# Reading an antibody interface on a YcgL domain

A phenylalanine lies among leucines and prolines, next to a lysine-rich helix, on the YcgL domain-containing protein CPS_3517 from Colwellia psychrerythraea. This surface is the target of an antibody Fv. Every structure and outcome here is a computed prediction, with no lab measurement behind it.

Target: MLCAIYKSARKAQTYLFVNKRDDFSSVPEGLMKTFGTPNLVTLINLATKDKLAMADLEKVKKNLIEKGFYLQLPPPQEDLLKEHKAAMAAEKEQGEL

Starting design: VH: QVQLVQSGAEVKKPGASVKVSCKASGYTFTLHDTHWVRQAPGQGLEWMGYIEDKSGEAKYHQNFKDRVTMTRDTSISTAYMELSRLRSDDTAVYYCARLQSIGVPPIGLDYWGQGTTVTVSS VL: DIVMSQSPSSLSASVGDRVTITCKSSQSVYDSRAGLDLLAWYQQKPGKSPKLLIYWADSRESGVPDRFSGSGSGTDFTLTISSLQPEDFATYYCQQLYRGLTFGQGTKLEIK

This is the structural model for those sequences.
């Protein structure tokens, strides 16, 4: 499963995934307006990936199939803190074993 | 083909409990939040709460928090809503629905179950 | 809760009419991180489950006829049916998804 990833010029840490390079026909017009000029970051094959650094791989695949695009926003600051606390808790459990 | 199939109609007496099931098919159940919405006869839609897609944690609207329990069994792709201490004004059609989202921003409830009529009468 | 108020509560119209339904929220439903208004419109026919029509205020769900359009931002939103068809007689609900989920009280569209 191939896709193209674009970075937003207007929104920090905001990425748009589409099924085909330069094809935004499946992306709602309102989203394209707020996203701004798409800057190509890379082409990737999702079938060869176990995980993605910034996105849920299974949600990306599902949304590309169902809607033809996936929008990645940066997490809210509070959610980042929750993720940090969860990672610290998991590391503590492994260390105690 | 995305589908949500709910359990059949229920008739209950005041003070009883009801548990409605919602079986999902045609999609990966754990990638979507499952929401519960009810509609009293001749009335509008009332959101009750949901089960989060990854964690399975339930979150309830304040009006139902002390009487409702929402659970799921991911092995059979089924969500459940149980409402206790029933009263006559709990008579309604109860819907399950999946939340569609793209990354963080939610889209809406894109697929709904057929509804389960719960009648509470003495 | 964010209160969603629809207007009118009901209306009568003829096939071919242009119909406008409004929805006002008690506070903004704009998500500045996404750059989107988290507002949806649903159609419900008697005895049927609701059907998603519009999301993010102005985006049409797949399979929804192009005579349905949404507009507005912040607190004020509009659903428009440009040329009413016989199958469009139903009750319409707006819904905010910004903080919790809250439905408007509904607008019943009847044949004149």
């Amino acid at each position: 499963m191939l896709c193209a990833i674009y970075k937003s010029a207007r929104k920090a840490q905001t990425y748009l995934f589409v099924n085909k390079r330069d094809d935004f026909s499946s992306v709602p017009e309102g989203l394209m307006k707020t996203f701004g000029t798409p800057n190509l970051v890379t082409l990737i094959n999702l079938a060869t990936k176990d995980k993605l650094a910034m996105a849920d791989l299974e949600k990306v695949k599902k949304n590309l199939i169902e809607k033809g695009f996936y929008l990645q926003l940066p997490p809210p600051q509070e959610d980042l803190l929750k993720e940090h606390k969860a990672a610290m808790a998991a590391e503590k459990e492994q260390g105690e074993l | 083909q995305v589908q949500l199939v709910q359990s059949g109609a229920e008739v209950k007496k005041p003070g009883a409990s009801v548990k409605v099931s919602c079986k999902a098919s045609g999609y990966t159940f754990t990638l979507h939040d499952t929401h519960w919405v009810r509609q009293a006869p001749g009335q509008g839609l009332e959101w009750m709460g949901y089960i989060e897609d990854k964690s399975g944690e339930a979150k309830y609207h304040q009006n139902f928090k002390d009487r409702v329990t929402m659970t799921r069994d991911t092995s059979i792709s089924t969500a459940y809503m149980e409402l206790s201490r029933l009263r006559s004004d709990d008579t309604a059609v109860y819907y399950c629905a999946r939340l569609q989202s793209i990354g963080v921003p939610p889209i809406g409830l894109d697929y709904w179950g057929q509804g389960t009529t719960v009648t509470v009468s003495s | 809760d964010i209160v969603m108020s629809q207007s009118p509560s009901s209306l009568s119209a003829s096939v071919g009419d242009r119909v406008t339904i409004t929805c006002k929220s008690s506070q903004s439903v704009y998500d500045s991180r996404a750059g989107l208004d988290l507002l949806a419109w649903y159609q419900q026919k008697p005895g049927k489950s609701p059907k998603l029509l519009i999301y993010w205020a102005d985006s049409r769900e797949s399979g929804v006829p192009d005579r349905f359009s949404g507009s507005g931002s912040g607190t004020d939103f509009t659903l428009t049916i440009s040329s009413l068809q016989p199958e469009d007689f139903a009750t319409y609900y707006c819904q905010q998804l910004y903080r919790g989920l809250t439905f408007g009280q509904g607008t019943k569209l009847e044949i004149k």

H: and L: mark the antibody's heavy and light chains, each numbered sequentially. Target residues have no prefix.

At the start, H:Ile102 rests against Phe69 and its neighbours, while L:Trp56 meets Phe69 and Leu31. Salt bridges join H:Lys54 to Asp56, H:Asp53 to Lys59, H:Arg98 to Glu66 and L:Glu61 to Lys67.

## The loops around Leu71 and Leu73

Q: Is H:valine 104 to threonine likely to hurt the interaction?

A: No, it should help slightly, and it carries forward. Valine grazes Leu71 and Leu73, while threonine grazes only Leu71 in a shifted pose. These faint contacts don't explain the gain.

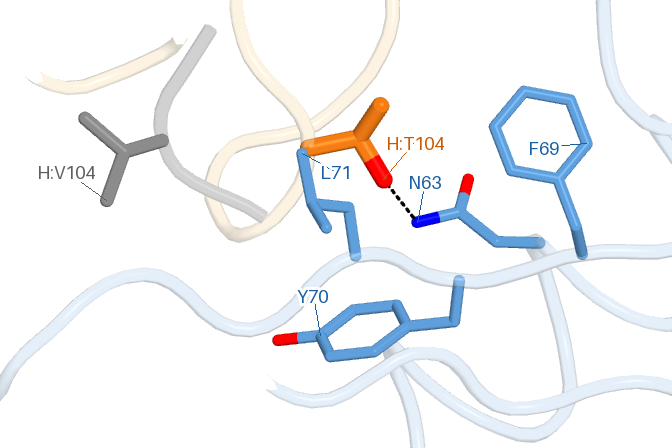
H:valine 104 to threonine near Tyr70 and Leu71, with the old side chain gray, the new one orange and target residues blue. Dashes in these pictures mark polar contacts in a single prediction; the text counts only contacts that most of the models share.

Q: Does L:alanine 34 to tyrosine enhance affinity over the best design so far?

A: No, predicted affinity drops sharply. Alanine lightly touches Lys11, Thr34 and Leu73; with tyrosine, no reliable binding pose emerges. The ring is probably too large for this space.

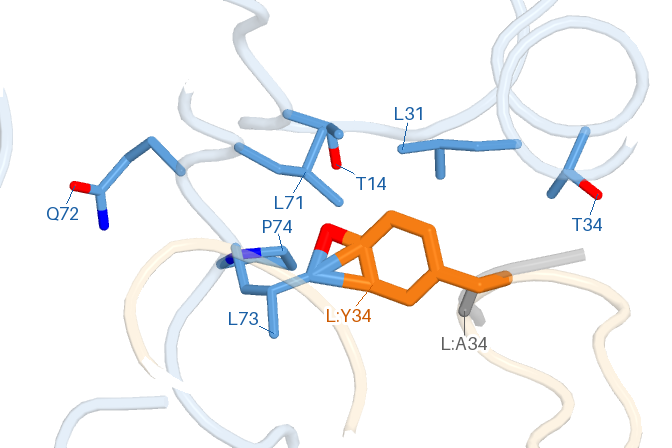
L:alanine 34 to tyrosine, with Leu31, Thr34 and Leu73.

Q: Would a design with H:leucine 31 to methionine, H:tyrosine 50 to leucine, L:arginine 33 to isoleucine and L:arginine 99 to leucine be preferred?

A: No, the best design so far is predicted to bind far better. Beforehand, H:Leu31 lies against Glu58, Lys59 and Lys62, L:Arg33 brushes Lys11 and Leu73, and the others make no lasting contact. The new pose is too uncertain to single out a cause.

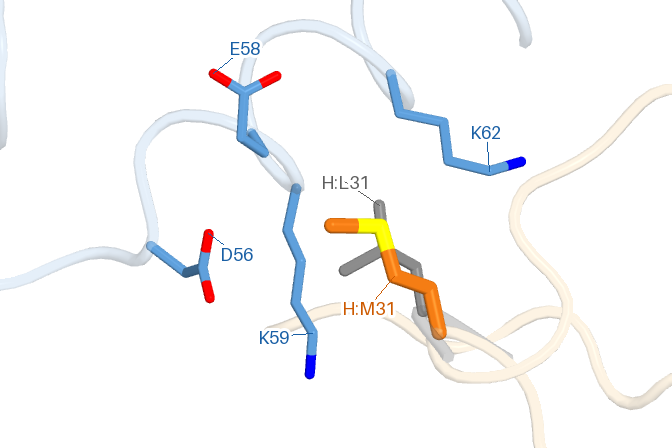
H:leucine 31 to methionine beside Glu58, Lys59 and Lys62.

## The charged helix

Q: Are H:leucine 31 to tyrosine, H:lysine 59 to phenylalanine, H:isoleucine 102 to glutamine and L:glycine 35 to glutamate likely to hurt binding?

A: Yes, they are expected to hurt it badly, leaving no dependable pose. In the current best, H:Leu31 rests on the helix, H:Lys59 has no steady partner, H:Ile102 only grazes Tyr70, and the L:Gly35 backbone hydrogen-bonds to Thr34. Crowding near Thr34 is one possible cause.

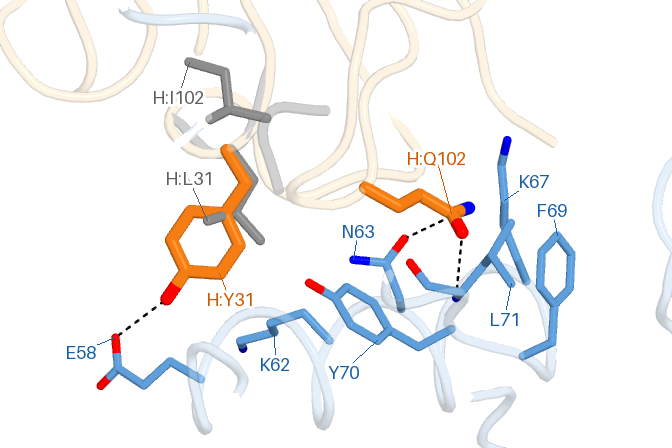
H:isoleucine 102 to glutamine and H:leucine 31 to tyrosine, with Glu58, Lys62 and Phe69.

Q: Does affinity rise with H:arginine 98 to tyrosine, H:serine 101 to tryptophan, L:arginine 99 to glutamine and L:threonine 102 to isoleucine?

A: No, modelled affinity falls. The H:Arg98 salt bridge to Glu66 disappears, the pose shifts, and H:Asp53 loses Lys59. New hydrogen bonds, including the H:Trp101 backbone to Asn63 and H:Tyr27 to Glu66, apparently cannot replace those charge pairs. Neither light-chain position holds the target before or after.

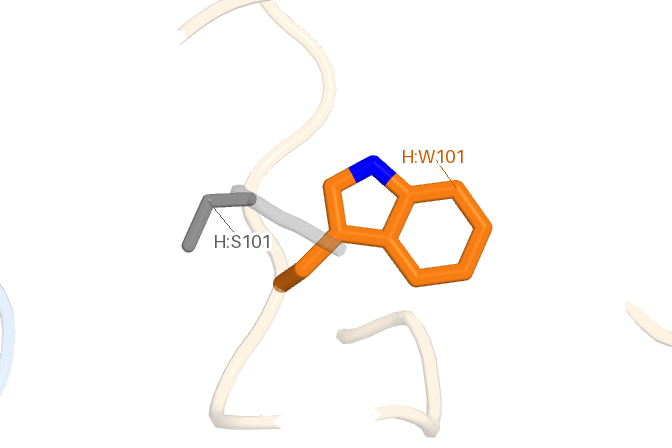
H:serine 101 to tryptophan, with no target residue close enough to draw.

## From Pro28 to the proline-rich loop

Q: Would H:isoleucine 107 to leucine, L:serine 59 to alanine, L:arginine 99 to asparagine and L:leucine 101 to isoleucine make a preferable binder?

A: Yes, predicted binding is slightly better, and all four carry forward. L:Ala59 keeps serine's contact with Pro28, a nonpolar ring that may suit a methyl group. H:Leu107 still skims Lys67, and the other two stay off the target. The pose shifts and L:Leu36 gains packing against Leu31, but no single mutation can claim the credit.

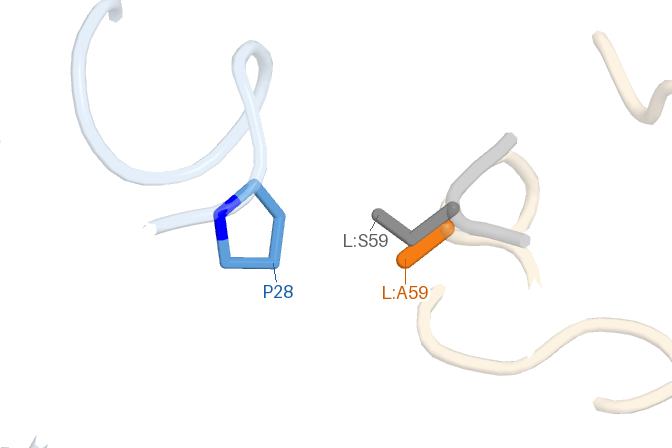
L:serine 59 to alanine beside Pro28.

Q: Is the interaction likely to suffer from H:threonine 104 to isoleucine, L:arginine 33 to phenylalanine and L:glycine 35 to glutamate?

A: Yes, the predicted loss is large. The original residues supply packing on Leu73 and Pro76, plus hydrogen bonds to Thr34 and the Pro74 backbone. The mutant has no trustworthy pose, and glutamate replacing the tiny L:Gly35 is again a suspect.

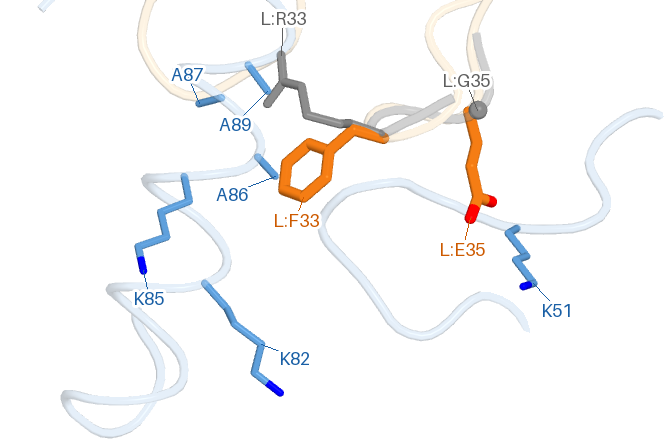
L:arginine 33 to phenylalanine and L:glycine 35 to glutamate, with Lys51, Lys82 and Lys85.

Q: Do H:glycine 103 to tyrosine, L:alanine 34 to glutamine and L:alanine 59 to glutamate enhance affinity?

A: No, computed affinity is greatly diminished, and the pose becomes uncertain. H:Gly103 normally skims Asn63, Tyr70 and Leu71, L:Ala34 meets Leu73, and L:Ala59 meets Pro28. Every replacement adds bulk close to the target, which suggests crowding.

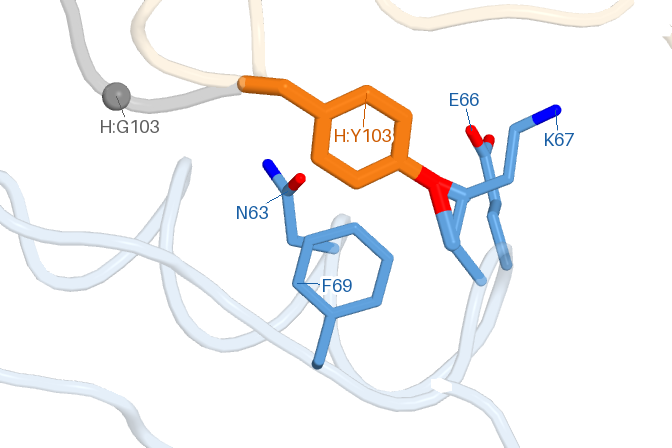
H:glycine 103 to tyrosine, with Asn63, Glu66, Lys67 and Phe69.

Q: Would H:aspartate 53 to tryptophan, H:serine 101 to threonine, L:alanine 34 to tyrosine and L:alanine 59 to phenylalanine be preferred?

A: No, the best design so far should bind far better. No convincing pose remains. The design removes the charge that pairs with Lys59, alters a light contact with Lys62 and Asn63, and puts rings where alanines meet Leu73 and Pro28. L:Tyr34, already damaging alone, may be explanation enough.

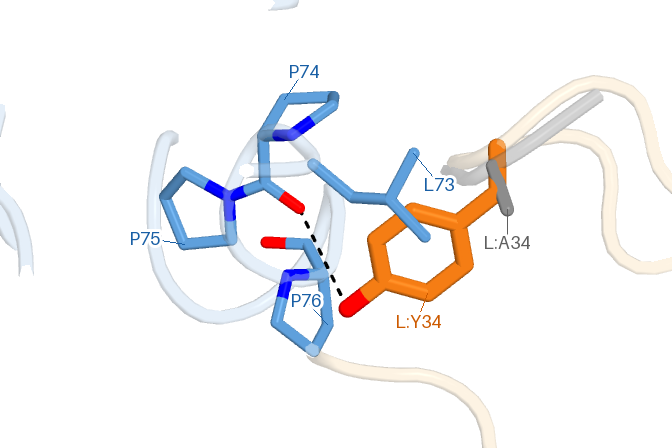
L:alanine 34 to tyrosine, with Leu73 through Pro76.

Q: Are H:phenylalanine 29 to leucine, H:proline 105 to valine and L:aspartate 37 to asparagine likely to weaken binding?

A: No, they are predicted to help greatly, and all three carry forward. H:Val105 sits against Leu73 as proline does, while the other positions have no steady contact either way. The H:Gly103 backbone gains a hydrogen bond to Asn63 and L:Arg33 reaches Leu73, although H:Gln100 loses its packing on Lys67 and L:Gly35 its bond to Thr34. The loops may settle more comfortably, but the mutations' separate effects are unknown.

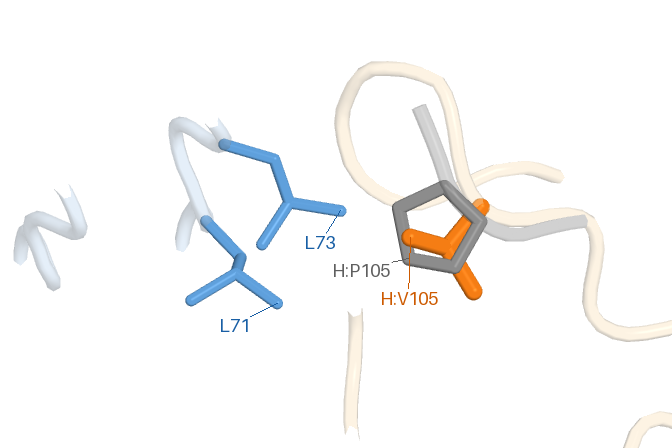
H:proline 105 to valine beside Leu71 and Leu73.

Q: Is affinity enhanced by H:glutamine 100 to methionine, L:arginine 33 to tyrosine and L:alanine 59 to threonine?

A: No, it is predicted to decline. L:Tyr33 spreads along Leu73 through Pro76, and L:Thr59 keeps Pro28. However, H:Met100 trades a hydrogen bond to Glu66 for packing on Lys67, while H:Lys54, H:Val105 and L:Leu36 lose their partners. Those losses may outweigh the local gains.

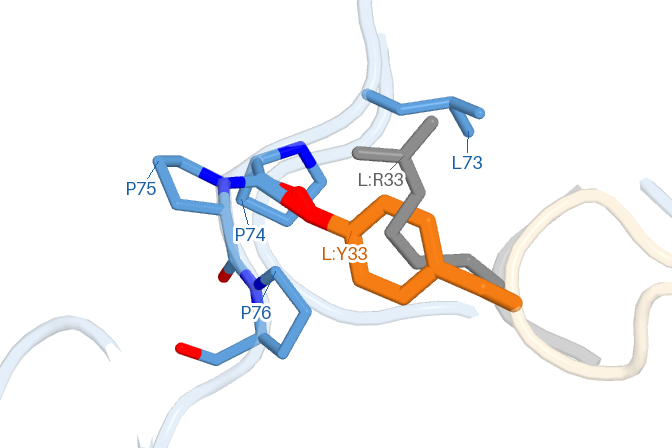
L:arginine 33 to tyrosine, with Leu73 through Pro76.

## The Leu31 and Phe69 patch and its surroundings

Q: Would L:leucine 36 to valine be preferred over the best design so far?

A: No, neither is expected to bind better, so leucine stays. The shorter valine hardly reaches Leu31. Other changes may balance out: L:Gly35 regains Thr34, for example, while H:Lys54 loses Asp56.

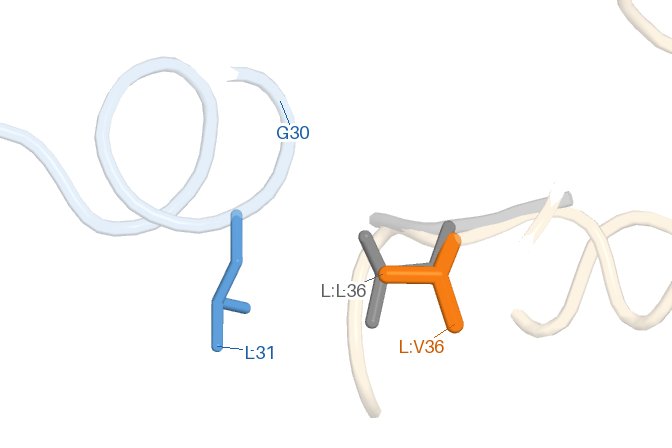
L:leucine 36 to valine near Gly30 and Leu31.

Q: Is L:tryptophan 56 to methionine likely to hurt the interaction?

A: Yes, predicted binding weakens. Tryptophan spans Pro28, Leu31 and Phe69, whereas methionine merely brushes Pro28. This hydrophobic patch seems to favor a broad, flat ring over a thin, flexible chain.

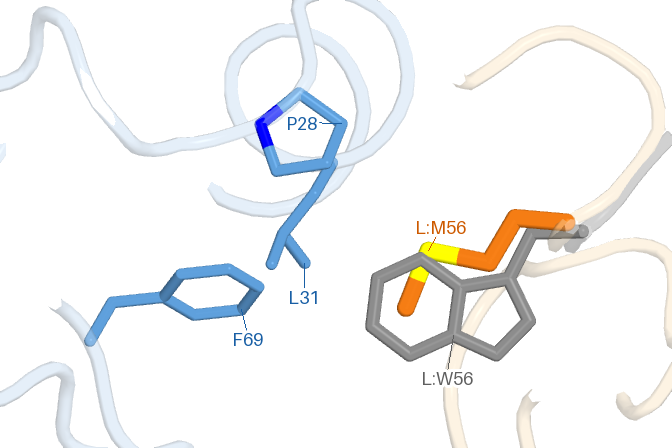
L:tryptophan 56 to methionine, with Pro28, Leu31 and Phe69.

Q: Do H:histidine 32 to tyrosine, H:glycine 103 to threonine, L:arginine 33 to tyrosine and L:alanine 59 to threonine raise affinity?

A: No, modelled affinity falls steeply. H:Tyr32 hydrogen-bonds to Glu66 instead of Lys62, and H:Thr103 to Tyr70 and the Leu71 backbone instead of Asn63. L:Tyr33 lines the proline-rich loop and L:Thr59 keeps Pro28. Meanwhile H:Leu31 loses Glu58 and Lys62, and H:Lys54 loses Asp56, suggesting a poorer fit along the helix.

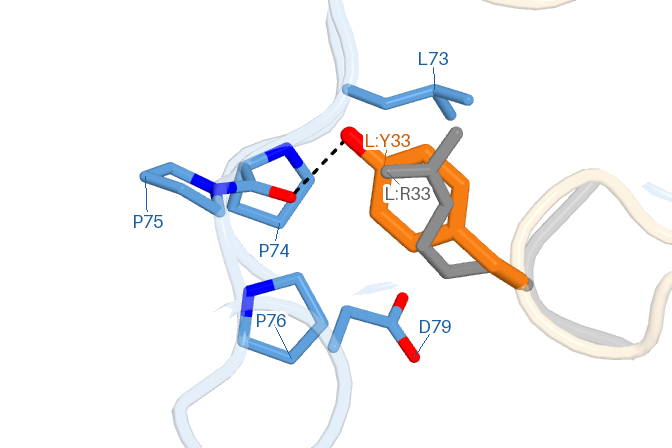
L:arginine 33 to tyrosine, with Leu73, Pro74, Pro76 and Asp79.

Q: Would H:arginine 98 to histidine, H:valine 105 to isoleucine, L:tryptophan 56 to valine and L:glutamate 61 to isoleucine engage the target better?

A: No, the prediction strongly favors the best design so far. H:Ile105 retains Leu73, but the salt bridges to Glu66 and Lys67 vanish, and L:Val56 makes none of tryptophan's contacts. Losing charge pairing and hydrophobic cover together probably explains the drop.

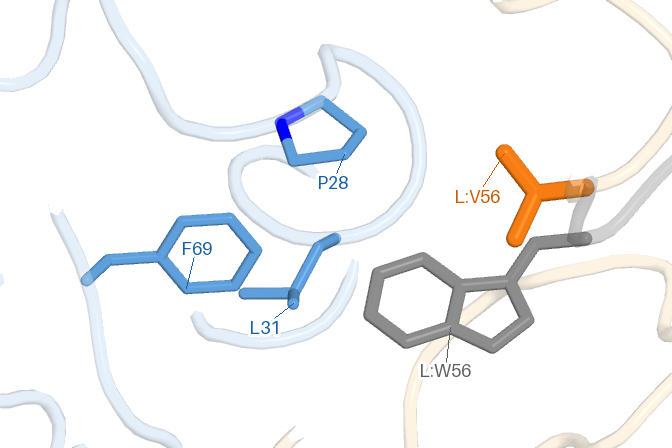
L:tryptophan 56 to valine, with Pro28, Leu31 and Phe69.

## Along the first light-chain loop

Q: Is L:arginine 33 to valine likely to harm binding?

A: No, predicted binding is about the same, and arginine stays. Valine keeps Leu73 and gives up Pro76 and the hydrogen bond to Pro74. Instead it leans on Pro74 and bonds to Lys11 through its own backbone, so a positive charge seems optional here.

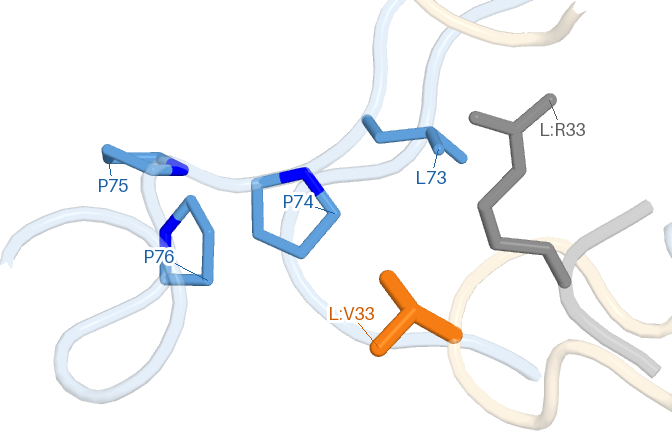
L:arginine 33 to valine, with Leu73 through Pro76.

Q: Does affinity improve with H:lysine 54 to arginine, H:valine 105 to tyrosine and L:leucine 36 to glutamate?

A: No, expected affinity is far lower, with no credible pose. The original residues meet Asp56, Leu73 and Leu31, respectively. Arginine preserves the charge, so bulk beside Leu73 or an acid beside Leu31 seems the likelier problem.

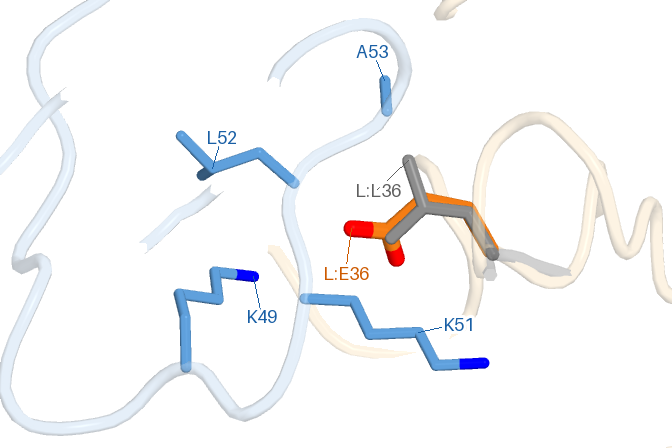
L:leucine 36 to glutamate, with Lys49, Lys51, Leu52 and Ala53.

Q: Would L:glycine 35 to threonine be preferred?

A: No, the best design so far is predicted to bind better. Glycine only skims Lys11 and Thr34, while threonine hydrogen-bonds to both. Yet L:Ser32 loses its bond to Lys11, L:Arg33 leaves Leu73 and H:Lys54 loses Asp56. Making room for a side chain may disturb the wider fit.

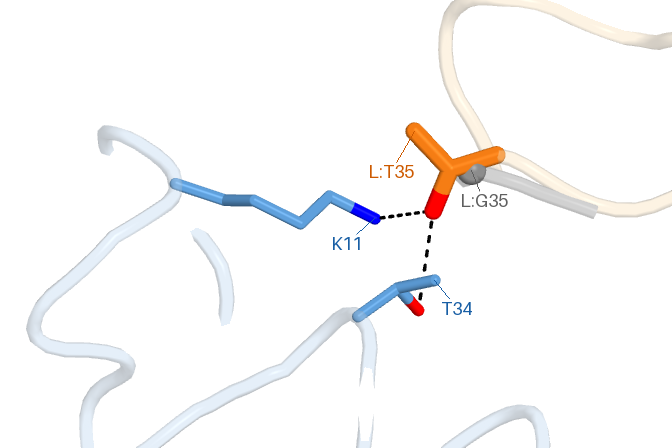
L:glycine 35 to threonine beside Lys11 and Thr34.

## The whole interface

The overall best design carries H:Leu29, H:Thr104, H:Val105, H:Leu107, L:Asn37, L:Ala59, L:Asn99 and L:Ile101. It is predicted to bind far better than the start, with a confidently modelled interface.

Final design: VH: QVQLVQSGAEVKKPGASVKVSCKASGYTLTLHDTHWVRQAPGQGLEWMGYIEDKSGEAKYHQNFKDRVTMTRDTSISTAYMELSRLRSDDTAVYYCARLQSIGTVPLGLDYWGQGTTVTVSS VL: DIVMSQSPSSLSASVGDRVTITCKSSQSVYDSRAGLNLLAWYQQKPGKSPKLLIYWADARESGVPDRFSGSGSGTDFTLTISSLQPEDFATYYCQQLYNGITFGQGTKLEIK

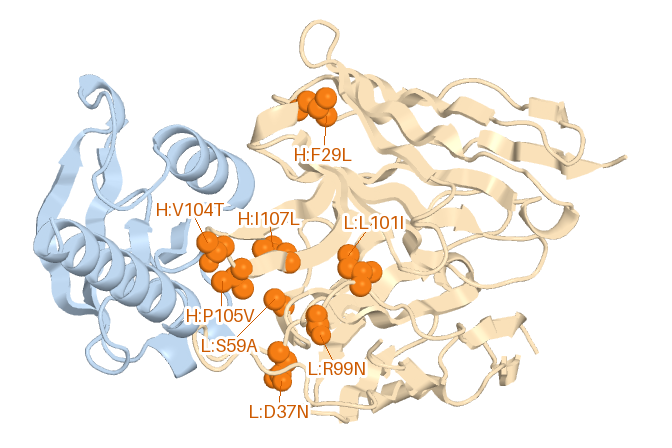
The final complex, with the target pale blue, the binder pale orange and side chains that differ from the start as orange spheres.

Along the helix and its adjoining loop, the predictions favor complementary charges: H:Lys54 for Asp56, H:Asp53 for Lys59, H:Arg98 for Glu66 and L:Glu61 for Lys67. Nonpolar H:Leu31 and hydrogen bonds from H:His32, H:Gln100 and the H:Gly103 backbone support them, although none of these positions is tested alone.

On the hydrophobic surface, they favor the broad ring of L:Trp56 over Pro28, Leu31 and Phe69. The best design also places aliphatic H:Ile102 against Phe69 through Leu71, and H:Val105 against Leu73. L:Arg33 and L:Leu36 each tolerate valine.

The predictions argue against enlarging L:Ala34 or L:Gly35, shrinking L:Trp56, or giving up the salt bridges. They favor a fit across the whole site over extra contacts at any one residue.